Course notes: reshaping an antibody Fv against a bacterial glutaredoxin

The target is glutaredoxin from Carboxydothermus, possibly one domain of it: MAKIELFSTPTCPYCRLVRNFLQEKGLNFTDYDITKDLDAFERMFKTTGYTTVPTLIINDKEVIIGLDEERILKAVNES
The starting binder is an antibody Fv, heavy chain variable domain then light: VH: DVKLQESGGGLVQPGGSLKLSCAASGFTFSKSRMSWVRQTPEKRLEWVAYIGSSGSYTYYPDTVKGRFTISRDNAKNTLYLQMNSLKEDTAMYYCARNYINEYYGSILDVWGAGTTVTVSS VL: DIQMTQSPSSLSASLGGKVTITCKASQDIEKGLAWYQHKPGKGPRLLIHYSSYLQPGIPSRFSGSGSGRDYSFSISNLEPEDIATYYCLQQVKLFTFGGGTKLEIK

Predicted complex (target, then binder):
């Protein structure tokens, strides 16, 4: 079972699309609001170099920005 | 009224050291991420340091890594840049706030007026 | 790393005219691009963020557009106060500025 972390905000349009995609696929994920969780933003930046949302980290390895359905599903299936 | 004020610039010899300060007001400094950015004599802007709100996370490009240290004193609302082993570092140095925009992430939204560092023999 | 190519490096235009500046990223930056105005003796001033959104207090004669790798910034109805150097910045991965565009008004 893949570990999925989503770094997001409540008002980000692409974050909503990624959230919907993960939910429609029945994938469990942890959703970090970087506007309220300061440690989450800094961990995202330190780990990935990205400062944008949405950013996904899958299995502590694959880093995906935006809604890339093919890459997300491929990373989830590589366990 | 968000304000940033740099100080501590000056003339230094190659190999020398200098410590810059940035005084902050008009926002909750201890909850804000900060950066230093410099403008070279060729008018290029280069990011040179980042620090998280607690001071625990710092990040540098390879050009200054190991020579520059960003730090902060949240009780004094002050950001610092310690610069050592100075060489091709002549520039106007700015402090800037890394604001998290709720639509897409980080943005450098407020900058100071800068302080000049000149490395010359 | 993401490279930013800004064009032109300088330009000259008449009062009341319109200018357009472009930035091209080495990879898709998903509109994570800002435009800054920089005048001597002052810090850079944020004009536009997320490709096209005006910062509060910035006149609507400033505009931005673009997606993917290709971005444009325009100033219409040029005024004397617009004499400055303009920079794009990508903030998707770390921070990379364009080379700048010096605007003169003749």

Glutaredoxins are small redox proteins that work through a pair of active-site cysteines. Every structure and every binding outcome below was computed; none was measured.

Prefixes H: and L: mark the binder's heavy and light chains, numbered sequentially from each chain's first residue; target residues have no prefix. The site combined a helical patch (L38, D39, F41, E42, F45, K46) with loops around T9 to C12 and G49 to V53, and the strand residue I65 beside G66. It therefore offered greasy surface, acidic side chains and exposed backbone. In the starting model, H:R33, H:Y50, H:Y57 and H:Y59 covered the helix, CDR-H3 ran along the loops, and CDR-L3 lay over G49 to T52. Each candidate below was compared with the template, the best design so far.

Here's what H:E102D did to this binder: it was predicted to leave affinity about unchanged, so the template stayed as it was. H:E102, in CDR-H3, made backbone hydrogen bonds to T9 and T11 and touched T11. Aspartate kept only the bond to T9. The two acids share a charge and differ by one carbon, which may be why so little changed.

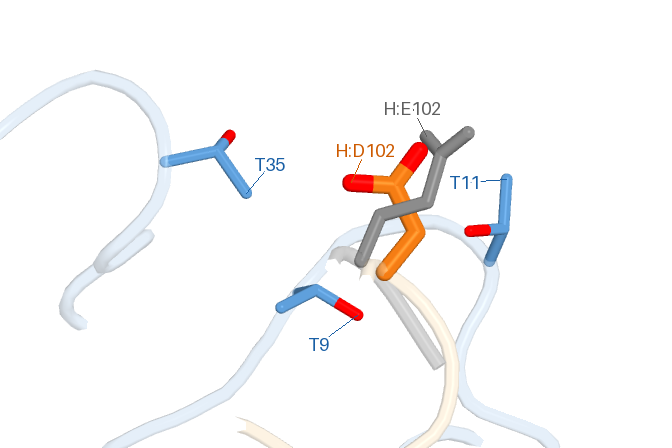
H:E102D with target residues T9, T11 and T35; the old side chain is gray, the new one orange and the target blue. Only one of the repeated predictions is pictured each time, with dashes for its possible hydrogen bonds; the text goes by what most predictions agree on, which may be fewer bonds.

Think of H:R33F + H:Y50F + H:Y59F as a roughly neutral change for predicted binding; the template was kept. H:R33 had rested on F41, and both tyrosines on F45. The phenylalanine at 33 spread over L38, F41 and E42, while those at 50 and 59 still covered F45. Aromatic contact probably made up for the lost polar groups, though the three effects can't be separated.

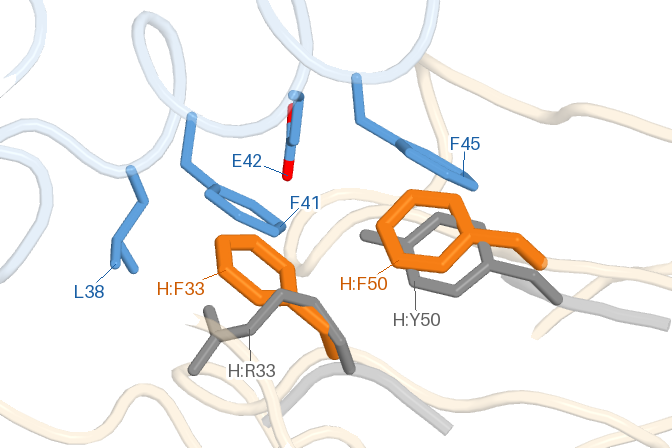
H:R33F and H:Y50F with target residues L38, F41, E42 and F45.

Summary line: H:Y50L + H:S106Y + L:F95M and predicted binding to the target. Direction: downward, and the template was retained. H:Y50 had covered F45, H:S106 had touched F41 and T51 while pairing with T51 through its backbone, and L:F95 had sat lightly against F45 and T51. None of the three replacements settled into a reliable modelled position, so the contacts can't say which one did the harm.

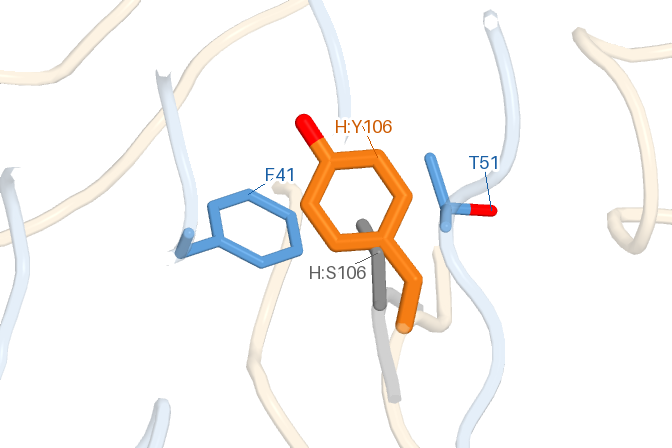
H:S106Y with target residues F41 and T51.

Here's what L:K93R did to this binder: predicted affinity stayed about the same, and the template did not change. L:K93, in CDR-L3, lay against G49 and Y50. Arginine did too, and its side chain added a hydrogen bond to the backbone of T48. Both residues are long and positively charged, which fits the small effect.

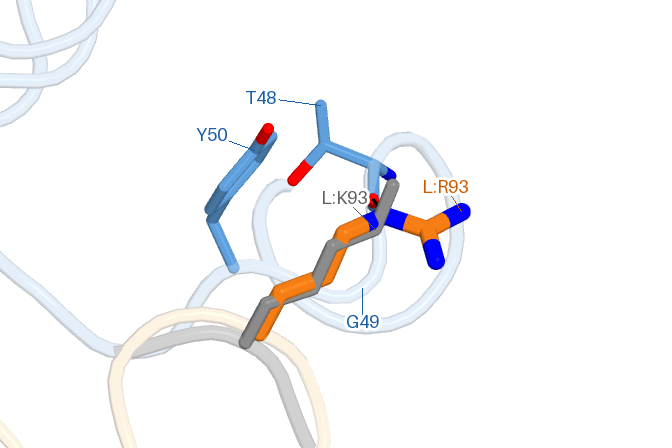
L:K93R with target residues T48, G49 and Y50.

Think of H:S106L as an upgrade to predicted binding; it was carried into the template. The serine in CDR-H3 had touched F41 and T51 and paired with T51 backbone to backbone. Leucine kept all of this. Its larger, greasier side chain probably suited F41 better than a small polar one.

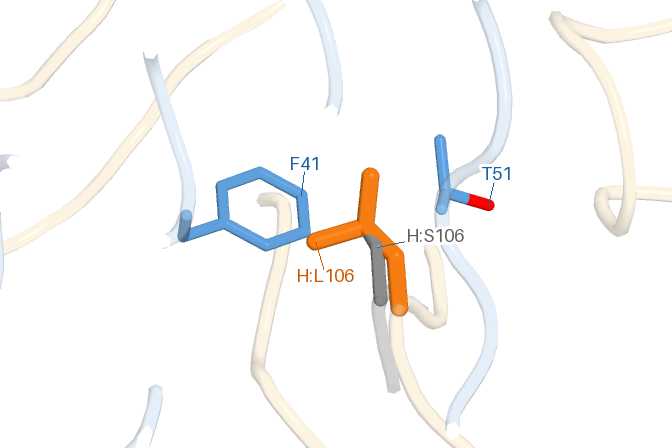
H:S106L with target residues F41 and T51.

Summary line: L:Q91N and predicted binding to the target. Direction: downward, so the template, now with H:L106, stood. L:Q91 made a backbone hydrogen bond to T51, and the shorter asparagine made it as well. The listed contacts therefore don't explain the loss.

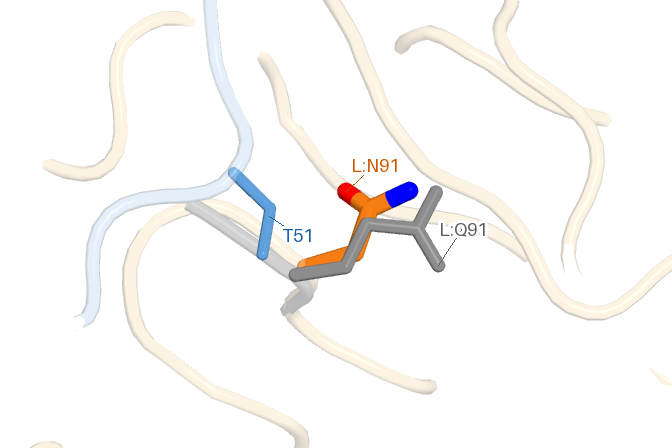
L:Q91N with target residue T51.

Here's what H:Y50L + H:Y59F + L:K93S did to this binder: it lowered predicted affinity by a large margin, and the template was kept. H:Y50 had bonded to E42 and covered F45; leucine held no steady contact. The phenylalanine at 59 gained ground on F45 and K46. L:S93 bonded to the backbone of G49 but left its surface, and neighbouring L:L94 lost its backbone pairing with G49. Losing the tyrosine at 50 was probably costly, but the bundle doesn't prove it.

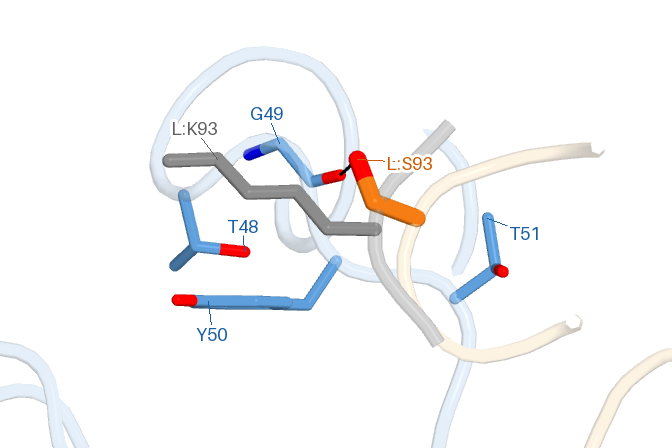
L:K93S with target residues T48, G49, Y50 and T51.

Think of H:S54D + L:V92Y + L:K93R as a downgrade to predicted binding; the template was unchanged. H:S54 had made no steady contact, and aspartate put a negative charge near the target's D39. L:V92 had covered Y50, and tyrosine reached I65 too. L:K93R again bonded to the backbone of T48, while H:Y104 lost a backbone bond to T52. Repulsion between like charges is a plausible cause, though not an isolated one.

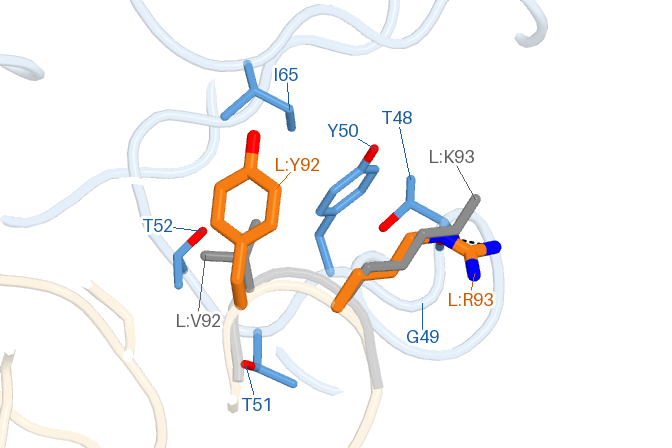
L:V92Y and L:K93R with target residues T48, G49, Y50, T51, T52 and I65.

Summary line: H:G52A and predicted binding to the target. Direction: none to speak of, and the template stayed put. The glycine in CDR-H2 had only grazed E42, and alanine met it more fully. One added methyl group is a small change, in keeping with the result.

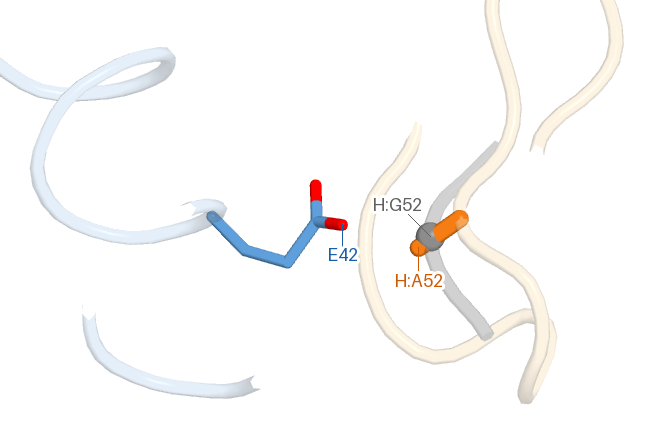
H:G52A with target residue E42.

Here's what H:R33H + H:Y59F + H:Y103R did to this binder: it lowered predicted affinity, and the template was kept. Histidine at 33 touched L38 as well as F41, phenylalanine at 59 sat more firmly on F45, and arginine at 103 stayed on T11 as the tyrosine had. Elsewhere, H:Y104 lost its backbone bonds to T52 and V53, and H:Y50 its contact with E42. Those losses may explain the drop, but not which change caused them.

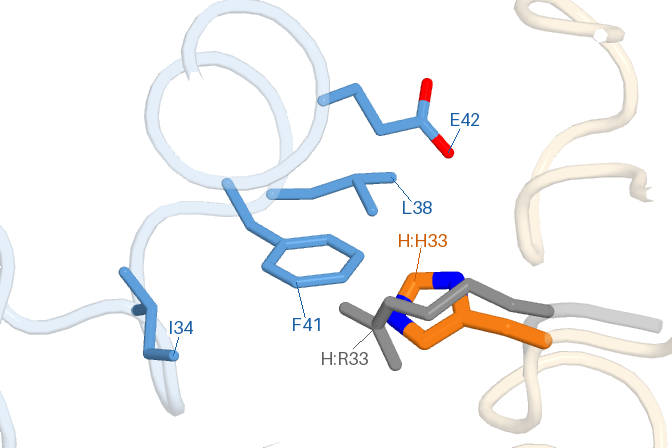
H:R33H with target residues I34, L38, F41 and E42.

Think of L:E30R as an upgrade to predicted binding; it joined H:L106 in the template. The glutamate, in CDR-L1, had only brushed I65 and G66, whereas arginine lay properly against I65. The longer side chain probably offered more surface to cover the isoleucine.

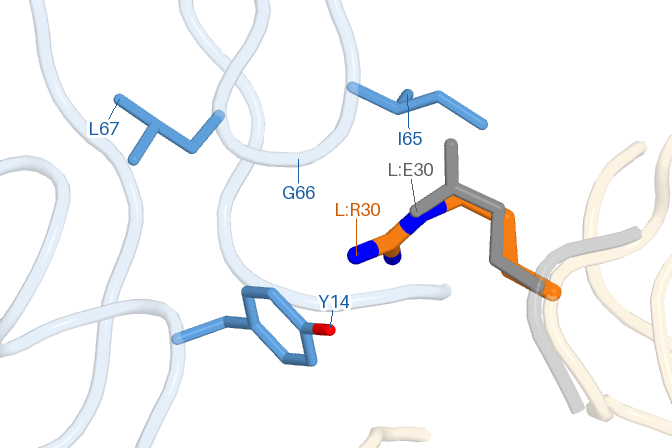
L:E30R with target residues Y14, I65, G66 and L67.

Summary line: H:G52D + H:Y57L + L:F95R and predicted binding to the target. Direction: steeply downward, so the template was retained. Aspartate at 52 touched E42 but set like charges close together. Leucine at 57 still covered E42 and reached K46. L:F95 had rested on F45, and arginine swapped that for a hydrogen bond to T51. The acid-to-acid approach probably hurt, though any of the three could have contributed.

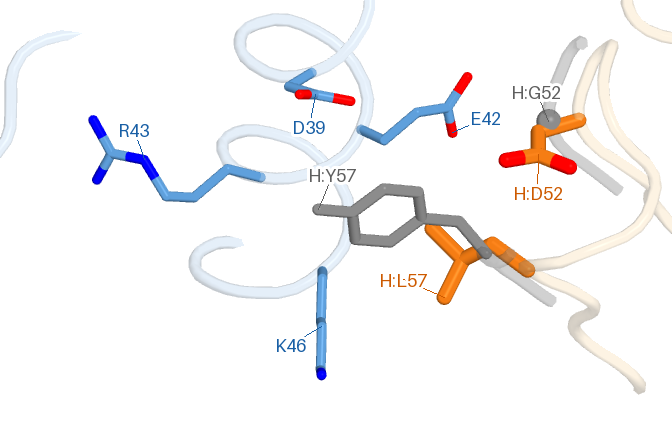
H:G52D and H:Y57L with target residues D39, E42, R43 and K46.

Here's what L:K93S did to this binder when made alone: it lowered predicted affinity, and the template stayed as it was. The lysine had lain against G49 and Y50. Serine bonded to the backbone of G49 and kept Y50, but L:L94 lost its backbone pairing with G49. The shorter side chain probably gave up useful surface.

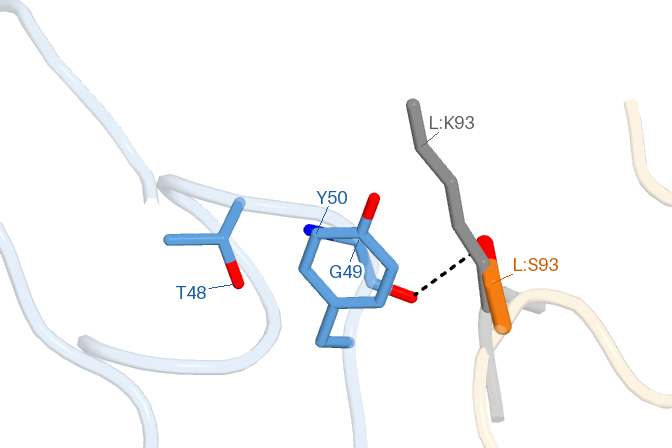
L:K93S with target residues T48, G49 and Y50.

Think of L:Q91N, tried again now that L:R30 was in place, as a large downgrade to predicted binding; the template was kept. The backbone hydrogen bond to T51 survived once more, and H:E102 even gained one to T11. The contacts again leave the loss unexplained.

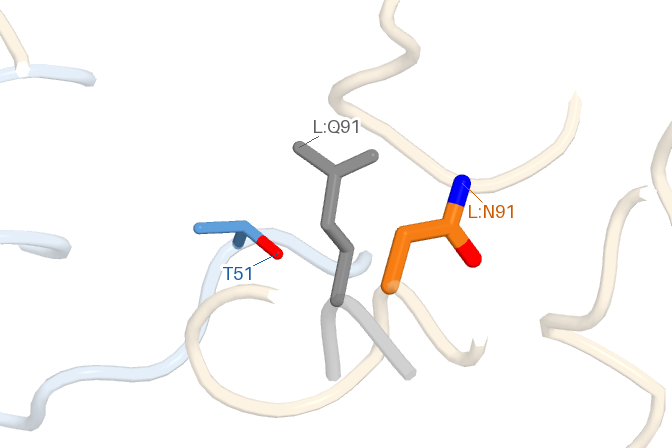
L:Q91N with target residue T51.

Summary line: L:V92L + L:K93S + L:L94Y and predicted binding to the target. Direction: upward, and all three changes entered the template. Leucine at 92 kept Y50, T52 and the pairing with T51, and added I65. Serine at 93 bonded to the backbone of G49. Tyrosine at 94 covered F45 and G49, though the old backbone pairing with G49 was gone. Since L:K93S alone had been unfavorable on the same template, its partners probably more than compensated, together or singly.

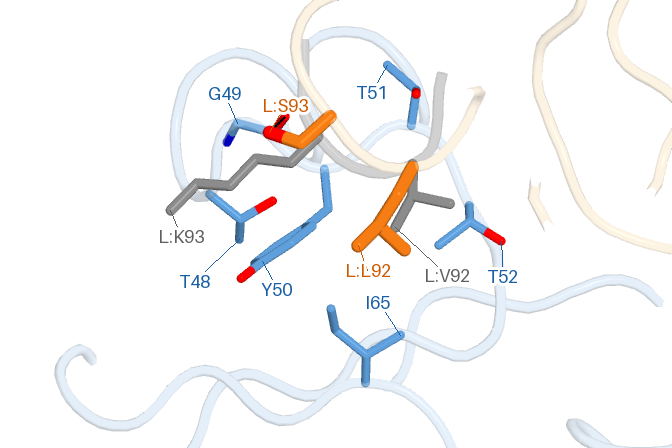
L:V92L and L:K93S with target residues T48, G49, Y50, T51, T52 and I65.

Here's what H:S53A did to this binder: it left predicted affinity about unchanged, and the template stood. Serine and alanine both made only slight contact with E42. With so little touching the target, losing one hydroxyl probably mattered little.

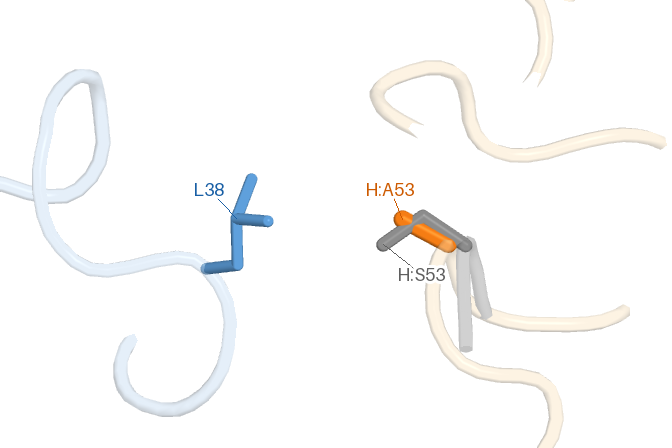
H:S53A with target residue L38.

Think of H:G52A + L:G32N + L:Q91N as an upgrade to predicted binding; all three were carried forward. Alanine at 52 met E42 more fully, asparagine at 32 made a new contact with T52, and asparagine at 91 kept its backbone bond to T51. H:G52A had been neutral alone and L:Q91N unfavorable alone, both on earlier templates. The gain may have come from L:G32N or from the altered surroundings; no variant separates them.

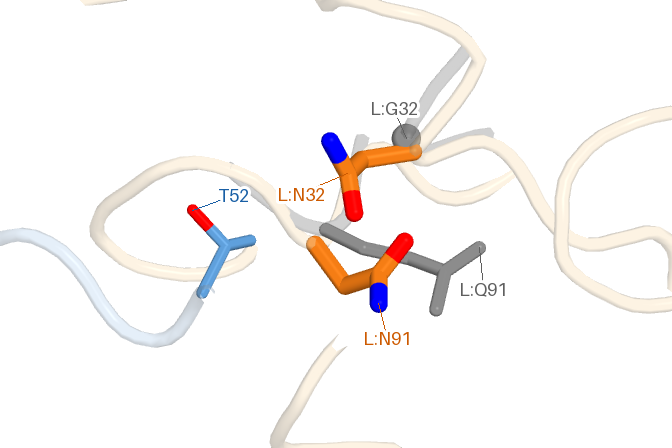
L:G32N and L:Q91N with target residue T52.

That candidate was the overall best, predicted to bind far better than the start. It carried H:G52A, H:S106L, L:E30R, L:G32N, L:Q91N, L:V92L, L:K93S and L:L94Y: VH: DVKLQESGGGLVQPGGSLKLSCAASGFTFSKSRMSWVRQTPEKRLEWVAYIASSGSYTYYPDTVKGRFTISRDNAKNTLYLQMNSLKEDTAMYYCARNYINEYYGLILDVWGAGTTVTVSS VL: DIQMTQSPSSLSASLGGKVTITCKASQDIRKNLAWYQHKPGKGPRLLIHYSSYLQPGIPSRFSGSGSGRDYSFSISNLEPEDIATYYCLQNLSYFTFGGGTKLEIK

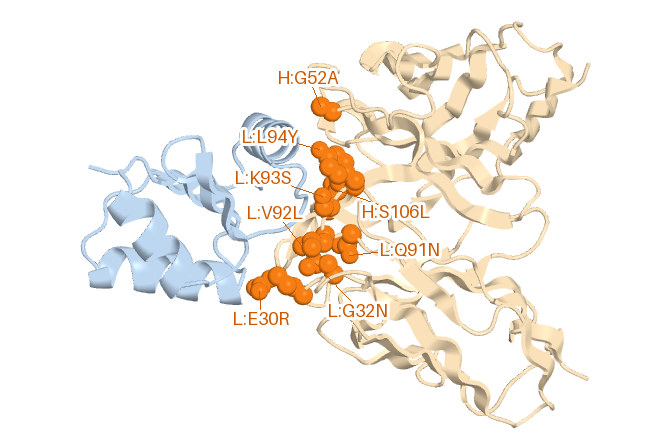
The whole final complex, target pale blue and binder pale orange, with side chains that differ from the start as orange spheres.

What does this target want from a binder? On the helix, the predictions favored aromatic cover for F45, from H:Y50, H:Y59 and L:Y94. Phenylalanine was tolerated at H:50 in a neutral bundle, while leucine there appeared only in losing ones. In the final model H:R33 formed a salt bridge with E42, so positive charge suits this acidic patch, although a bundle replacing that arginine with phenylalanine was neutral early on. Acids facing D39 or E42 are best avoided: both appeared only in losing bundles.

Along the loops, the predictions favored a greasy, medium-sized side chain at H:106 against F41, with leucine the clearest single gain. Backbone pairing with T51 recurred throughout, and H:Y104 paired with V53 in the final model. At the edge, L:R30 covering I65 was the other gain seen in isolation.

CDR-L3 calls for more caution. L:92 did well as leucine in a winning bundle, whereas tyrosine there came in a losing one. L:93 accepted lysine or arginine about equally, and serine only alongside new neighbours. L:91 looked just as dependent on context. The predictions favor judging these positions together, not one at a time.